Tuning a minibinder against a Paragonimus SCP domain protein

The starting design is a minibinder of 71 residues, with a helix and three strands facing its target, an SCP domain-containing protein from Paragonimus.

Target sequence, possibly one domain of the protein: MRVSYAVFGLLLFITYSLQGRCRGPFRRWRRNILGKHNEFRTMALMGNISDQPAASDMPMLDWNTKLSRAARRWSKKCEMTNDLTIADGENLAYAMEKNADVVTGWFMGHKDFKFGPIAEKSDKLVLQYTQIVWANTTKLGCYLRRCKKFTVGDKIIDNACFTVCRYSPK

Starting binder: MELSEEELRELAEEAIEIALSEARKYGIGNGQVEVKIYQFKDSNGNLWVFIYVSYSSKDFSSSNSIFMKVS

Predicted structure:
């Protein structure tokens, strides 16, 4: 039994490991998502974002565990919904596969941003970008949750990788 | 490396359905859907698609940011 069950158990374990994880170890993931934000903020400072002028000031973000814990709490909803009760900035995304570079996707909003003041009713796509390169923001905290059931509208998506990032100041 | 026209059409149809599922949840009959699809490579050379889809009407709006690995 254990030899035969172990063989089937190993195959199931390998399958679950590949589909059951959205990322590697949290410390490496945290370093990478913070690094991606600071990579784009460096591009903004150097004037290397097409159709955007160089930023005059752009502090690099530091990780904030309070923001990360808040992001973790919100991620438990497993629902594609912004937290409207907070003063912090927030970016959300979900992916169907592990290792999604959500920061690069959020950054794509630069293609739709005309440089200038942020309009009050700006497109969410643009706001995802401007939050990443917001010069006043100094703190970042994120969490990535595997949602066995993830809610979008009236649909349920199995095994979504849900990322919540919080930013302060907004 | 770009998606074919047929692949783009299929992704757009899936994105529209997500927006419609949001509208159904809130009982909205008429609205406008916007879909933007971006392709990019990750640091390992894998091709990803970022799909932004929004739904808007007079009193309701929603948006979704979706990532799919293509290759």
């Amino acid at each position: 039994m254990r030899v035969s069950y172990a063989v089937f158990g190993l195959l199931l374990f390998i399958t679950y490991s590949l589909q059951g994880r959205c990322r590697g170890p949290f410390r490496r993931w945290r370093r990478n998502i913070l690094g991606k934000h600071n990579e784009f903020r460096t591009m903004a400072l150097m004037g290397n974002i097409s159709d955007q002028p160089a930023a005059s000031d752009m502090p690099m973000l530091d990780w904030n565990t309070k923001l990360s814990r808040a992001a973790r709490r919100w991620s438990k909803k497993c629902e594609m919904t912004n937290d409207l009760t907070i003063a912090d900035g927030e970016n959300l995304a979900y992916a169907m596969e592990k290792n999604a570079d959500v920061v690069t996707g959020w950054f794509m909003g630069h293609k739709d941003f005309k440089f200038g003041p942020i309009a009050e009713k700006s497109d969410k796509l643009v706001l995802q970008y401007t939050q990443i390169v917001w010069a006043n923001t100094t703190k970042l905290g994120c969490y990535l949750r595997r949602c066995k059931k993830f809610t979008v509208g009236d649909k349920i998506i199995d095994n979504a990788c849900f990322t919540v990032c919080r930013y302060s100041p907004k | 490396m770009e998606l074919s026209e047929e692949e783009l059409r299929e992704l757009a149809e899936e994105a529209i359905e997500i927006a419609l599922s949001e509208a159904r949840k809130y009982g909205i009959g008429n609205g406008q859907v916007e879909v933007k699809i971006y392709q990019f490579k990750d640091s390992n050379g894998n091709l990803w698609v970022f799909i932004y889809v929004s739904y808007s009407s007079k009193d309701f709006s929603s948006s979704n940011s979706i990532f799919m690995k293509v290759s």

The binder's helix lies along the target's loop around Val152 to Lys155. Its third strand pairs with the target's strand at Tyr94, and aromatic side chains from its sheet cover the target's helical surface around Met108 and Leu125.

Nothing here is measured in a lab: both the structures and the verdicts come from computer prediction. Each variant carries substitutions in the binder and is compared with the working design, the best one so far.

1. What happens on changing glutamate 22 to aspartate and serine 65 to alanine? The pair is computed to be unfavorable, and the variant has no reliable placement on the target. Glu22 hydrogen-bonds to the backbone of the target's Gly153, and Ser65 to the target's Gln128. Aspartate may fall short and alanine has no hydroxyl, so either could be responsible.

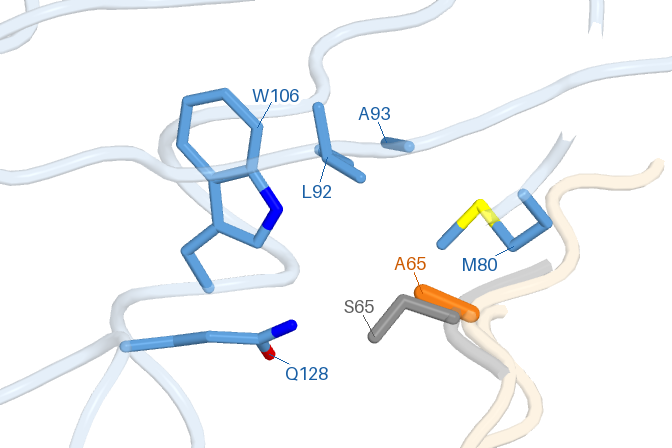
Serine 65 to alanine near the target's Ala93, Trp106 and Gln128, with the old side chain gray, the new one orange and target residues blue. In every panel, a dashed line is a polar contact in that particular model; some don't hold up in repeat predictions, and the text doesn't count them.

2. How about phenylalanine 40 to histidine with methionine 68 to leucine? These are expected to hurt, leaving the binding geometry uncertain. Phe40 rests against the target's Thr104 and Met108, while Met68 only grazes the target. A more polar ring may suit that greasy patch less well, though the two effects cannot be separated.

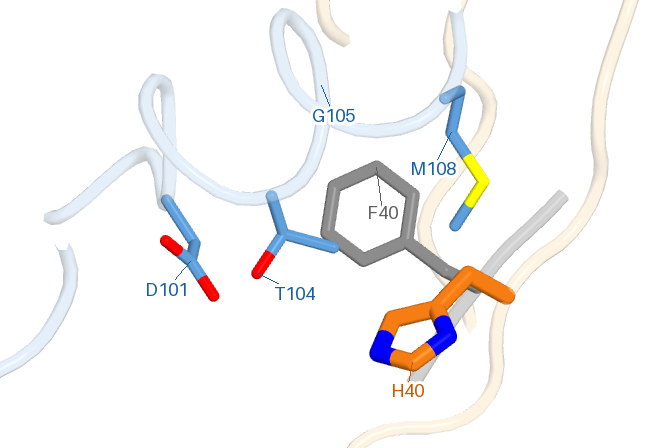
Phenylalanine 40 to histidine beside the target's Thr104 and Met108.

3. Next, what of phenylalanine 50 to tyrosine and phenylalanine 67 to aspartate? The result is computed to be unfavorable, with no trustworthy arrangement of the complex. Both original rings meet largely nonpolar target surface, Phe50 at Met108 and Leu125, and Phe67 around Ala100 and Val102. Burying a hydroxyl, and especially a charge, would probably be costly there.

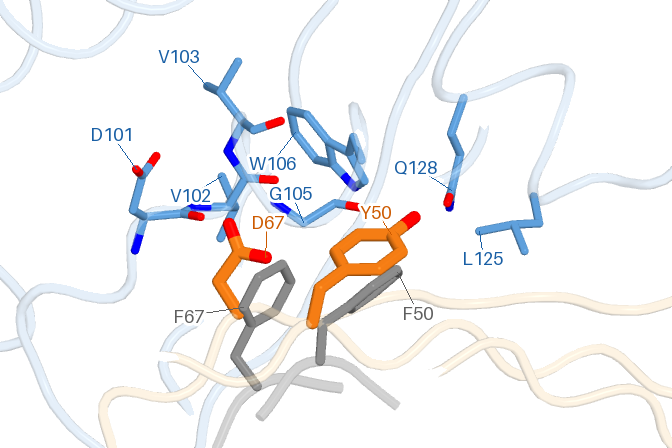
Phenylalanine 67 to aspartate and phenylalanine 50 to tyrosine, laid onto the earlier design's pose, near the target's Val102, Gly105 and Leu125.

4. What follows from serine 21 to arginine and isoleucine 66 to tryptophan? Together they are expected to hurt, and the binder cannot be placed with confidence. Ser21 sits close enough to hydrogen-bond to the backbone of the target's Val152, and Ile66 leans on the target's Tyr94. Both replacements are bulkier, so crowding is plausible.

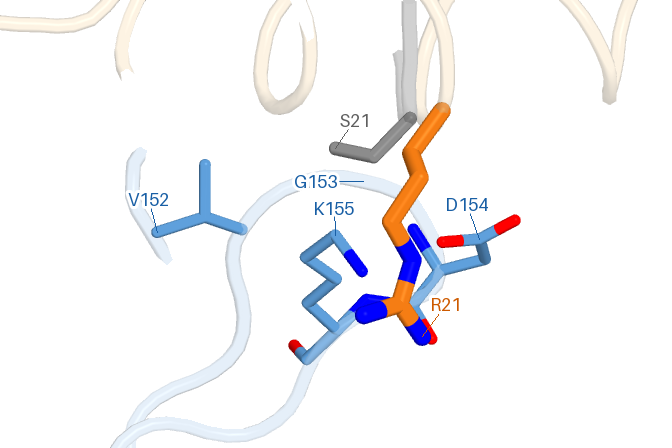
Serine 21 to arginine, laid onto the earlier design's pose, beside the target's Val152 to Lys155.

5. And serine 21 to threonine with glutamate 22 to leucine? This too is computed to be unfavorable, again without a dependable pose. Threonine keeps a hydroxyl but adds a methyl group close to the target's loop. Leucine cannot make glutamate's hydrogen bond to the target's Gly153. Either could unsettle the helix's hold.

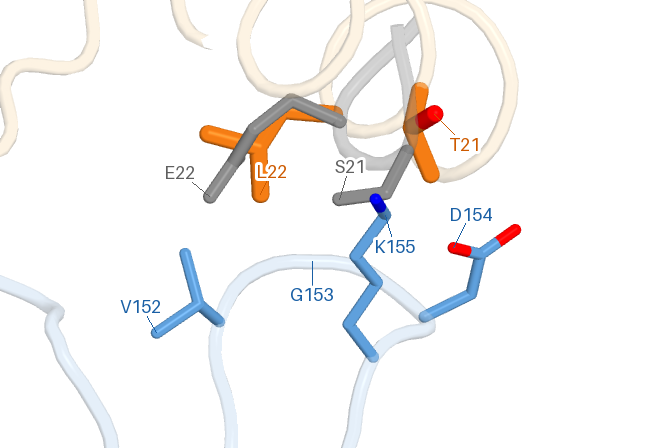
Serine 21 to threonine and glutamate 22 to leucine along the target's Val152 to Lys155.

6. What comes of tyrosine 26 to glutamine and phenylalanine 67 to valine? The pair is expected to help greatly, and this becomes the working design. Neither residue at 26 keeps steady contact with the target. Val67 retains backbone pairing with the target's Tyr94 and contact with Ala100 and Val102, giving up phenylalanine's wider reach. The binder shifts, and its Phe50 trades the target's Met108 for Trp106. A compact, nonpolar residue that favors strands may seat the sheet better, although Gln26 could also contribute.

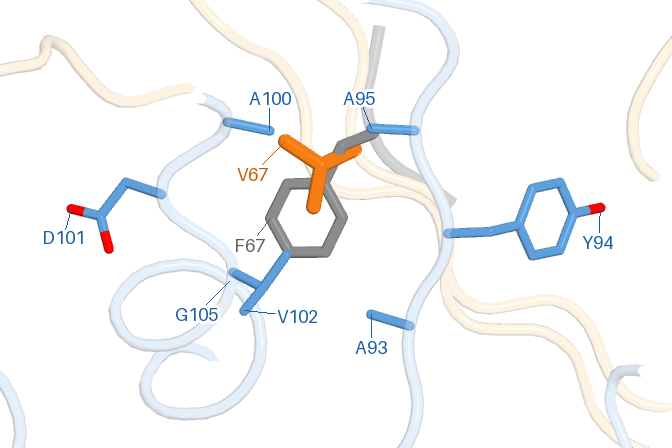
Phenylalanine 67 to valine near the target's Tyr94, Ala100 and Val102.

7. How do lysine 36 to arginine and serine 54 to alanine fare? They are computed to be favorable, and both join the working design. Like lysine, Arg36 forms a salt bridge with the target's Asp112 and lies against Leu125. Position 54 has no lasting target contact either way. With another shift, the binder's Phe50 regains the target's Met108. Arginine's broad charged group may hold aspartate better, but the contacts do not establish which substitution matters.

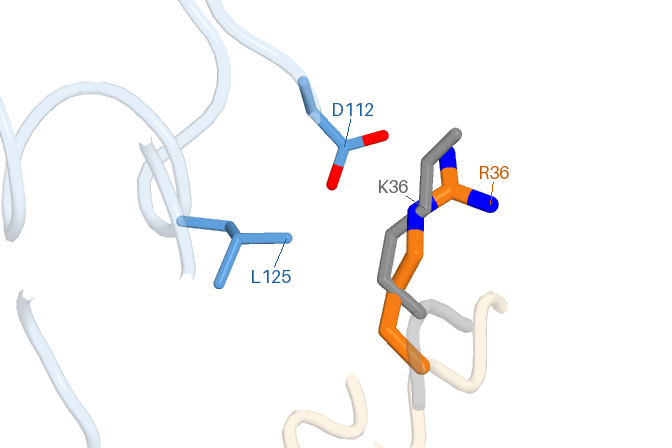
Lysine 36 to arginine beside the target's Asp112 and Leu125.

8. What if we change tyrosine 52 to asparagine and asparagine 64 to phenylalanine? The combination is expected to hurt. Asn52 finds hydrogen bonds to the target's Gly105 and Gln128, but loses tyrosine's bond to Asp123 and its cover over Lys124 and Leu125. Phe64 reaches the target's Leu92 while forfeiting the hydrogen bond to Tyr94. The new contacts apparently do not repay the losses, which include the bond from the binder's Ser21 to the target's Val152.

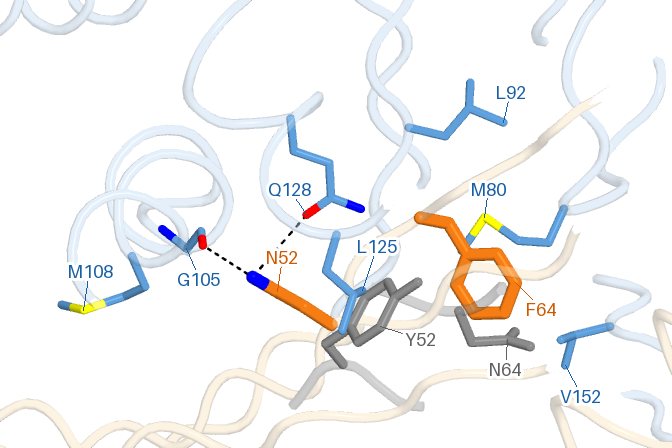
Tyrosine 52 to asparagine and asparagine 64 to phenylalanine among the target's Met80, Leu92, Gly105, Leu125 and Gln128.

9. What about phenylalanine 40 to histidine, now with isoleucine 66 to arginine? This variant is computed to be strongly unfavorable. His40 still meets the target's Thr104 and Met108, and Arg66 still meets Tyr94, so the local partners explain little. The binder moves, however, and its helix loses the Glu17 salt bridge to the target's Lys155, along with the Ser21 bond to Val152.

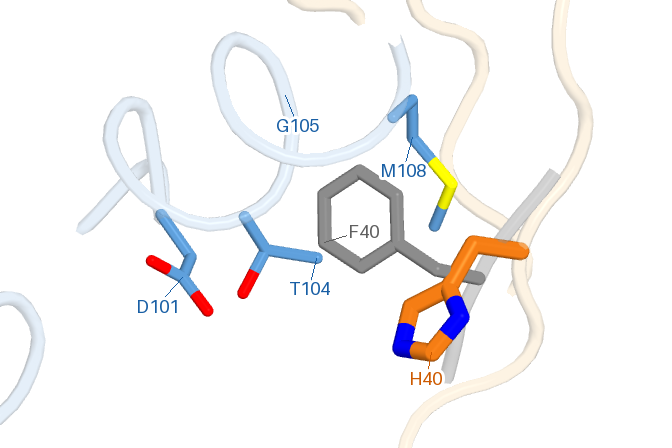
Phenylalanine 40 to histidine with the target's Thr104, Gly105 and Met108.

10. Where do asparagine 64 to phenylalanine and serine 65 to threonine lead? They are expected to hurt badly. Thr65 keeps the hydrogen bond to the target's Gln128 and extends backbone pairing to Leu92, but Phe64 again gives up Tyr94. The binder shifts and loses the same Glu17 and Ser21 links, suggesting that extra strand pairing is a poor trade for the helix's grip.

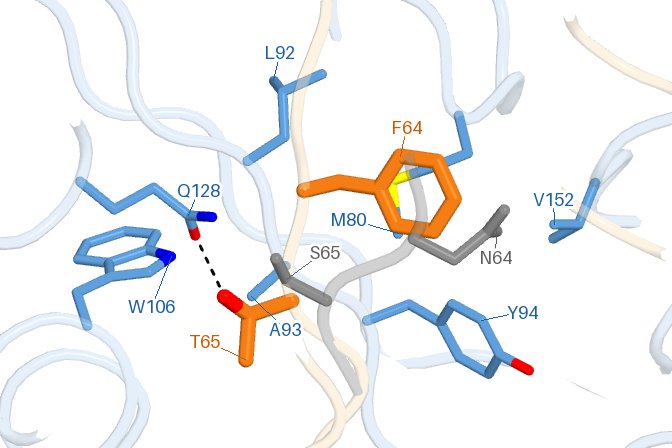
Serine 65 to threonine and asparagine 64 to phenylalanine near the target's Leu92, Tyr94 and Gln128.

11. What is the effect of serine 61 to valine and serine 63 to threonine? It is computed to be very unfavorable. Val61 gains a contact with the target's Lys124, while position 63 stays marginal. These branched side chains may nudge the sheet, since the pose changes and the binder's Glu17 and Ser21 again lose their bonds to the target's loop.

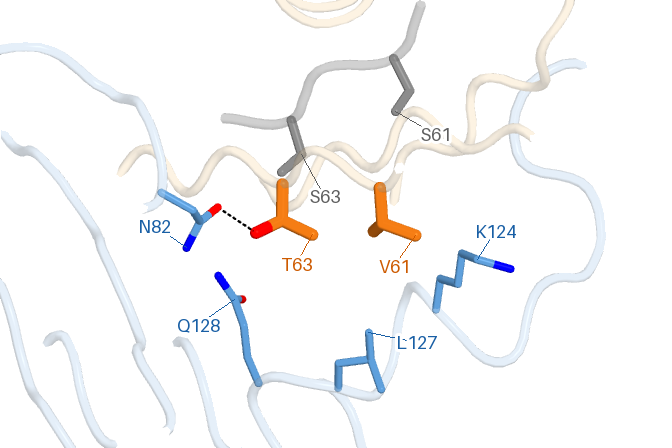
Serine 63 to threonine and serine 61 to valine near the target's Asn82, Lys124 and Gln128.

12. How does tyrosine 52 to asparagine do alongside serine 65 to threonine? A large penalty is expected. Thr65 adds contacts with the target's Leu92 and Trp106, but Asn52 only brushes the target, where tyrosine bonded to Asp123 and covered Leu125. Losing the ring may let the sheet slip, and the helix's Glu17 and Ser21 bonds also disappear.

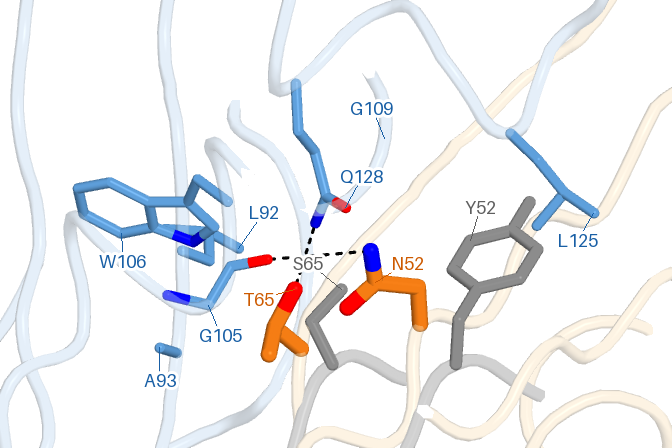
Serine 65 to threonine and tyrosine 52 to asparagine near the target's Leu92, Trp106, Leu125 and Gln128.

13. What happens when serine 61 to valine accompanies isoleucine 66 to arginine? The pair is expected to hurt considerably. This time Val61 makes no steady target contact, and Arg66 stays against the target's Tyr94. The Glu17 and Ser21 bonds are lost even without a notable shift. The contacts at the substituted positions do not explain why.

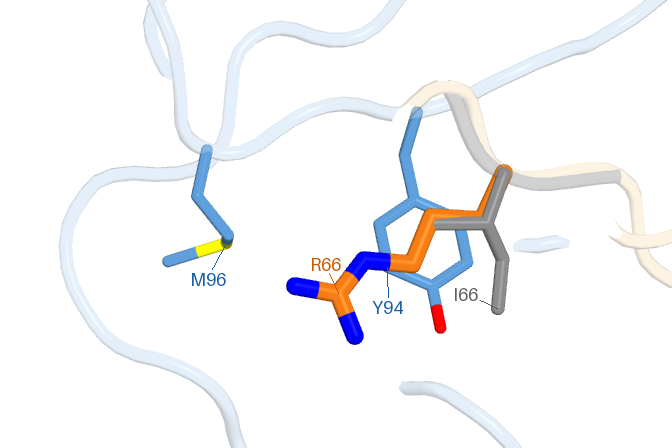
Isoleucine 66 to arginine beside the target's Tyr94 and Met96.

14. What about glutamate 22 to arginine and arginine 24 to glutamate? The charge swap is computed to be strongly unfavorable, and no credible pose emerges. Arg24 forms a salt bridge with the target's Asp154, which glutamate would probably repel, despite the nearby Lys155. Arginine at 22 also removes the carboxylate that bonds to the target's Gly153 backbone.

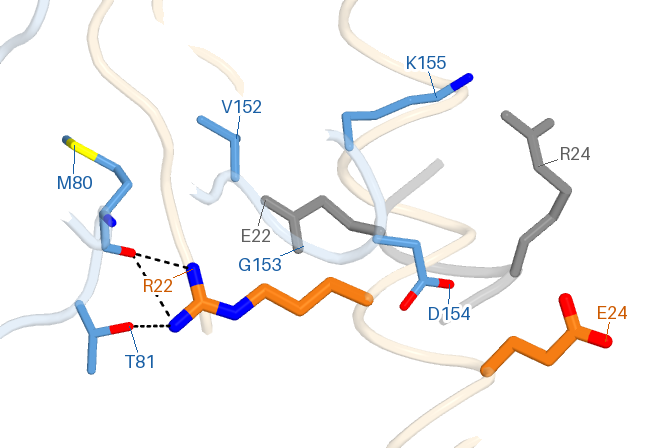
Glutamate 22 to arginine and arginine 24 to glutamate near the target's Gly153, Asp154 and Lys155.

15. How do glutamate 13 to glutamine and glutamate 17 to leucine turn out? They are expected to hurt substantially. Gln13 no longer holds contact with the target's Tyr5, and Leu17 cannot form the salt bridge to Lys155. The binder's Asn64 also loses the target's Tyr94. The missing charge pair is a likely contributor, though it is not tested alone.

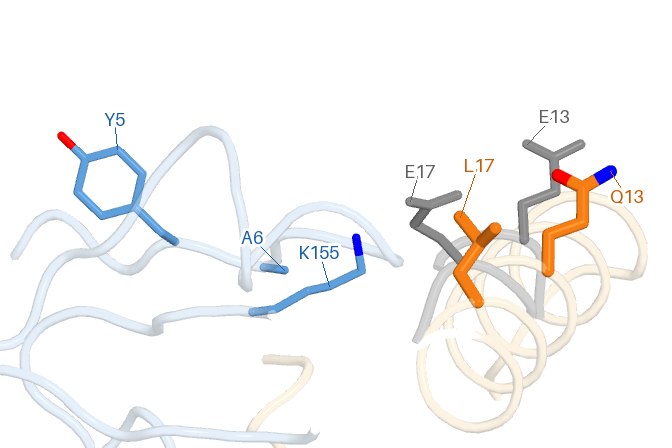
Glutamate 17 to leucine and glutamate 13 to glutamine near the target's Tyr5 and Lys155.

The best design overall is variant 7, carrying Gln26, Arg36, Ala54 and Val67. Its modelled interface is confident and is computed to be far more favorable than the starting one.

Final binder: MELSEEELRELAEEAIEIALSEARKQGIGNGQVEVRIYQFKDSNGNLWVFIYVAYSSKDFSSSNSIVMKVS

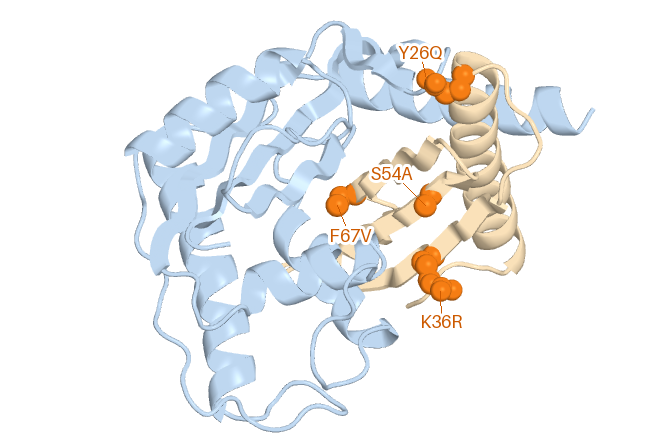
The whole final complex, with the target pale blue, the binder pale orange and side chains that differ from the start as orange spheres.

What does this target want? Since substitutions come in pairs, preferences at single positions remain inferences. On the binder's helix, the predictions favor acidic Glu17 opposite the target's Lys155, small Ser21 and acidic Glu22 against the backbone of Val152 and Gly153, and basic Arg24 opposite Asp154.

On the binder's sheet, they favor aromatic Tyr38, Phe40, Trp48, Phe50 and Tyr52, with Arg36 reaching the target's Asp112. Along the paired strand, they favor polar Asn64 and Ser65 for the target's Tyr94 and Gln128, followed by nonpolar Ile66 and compact Val67.

The predictions argue against extra bulk at binder position 21, charge at 66 or 67, more polar rings at 40 or 50, and removing the ring at 52. They also disfavor new sheet contacts that come at the cost of the helix's bonds to the target's loop.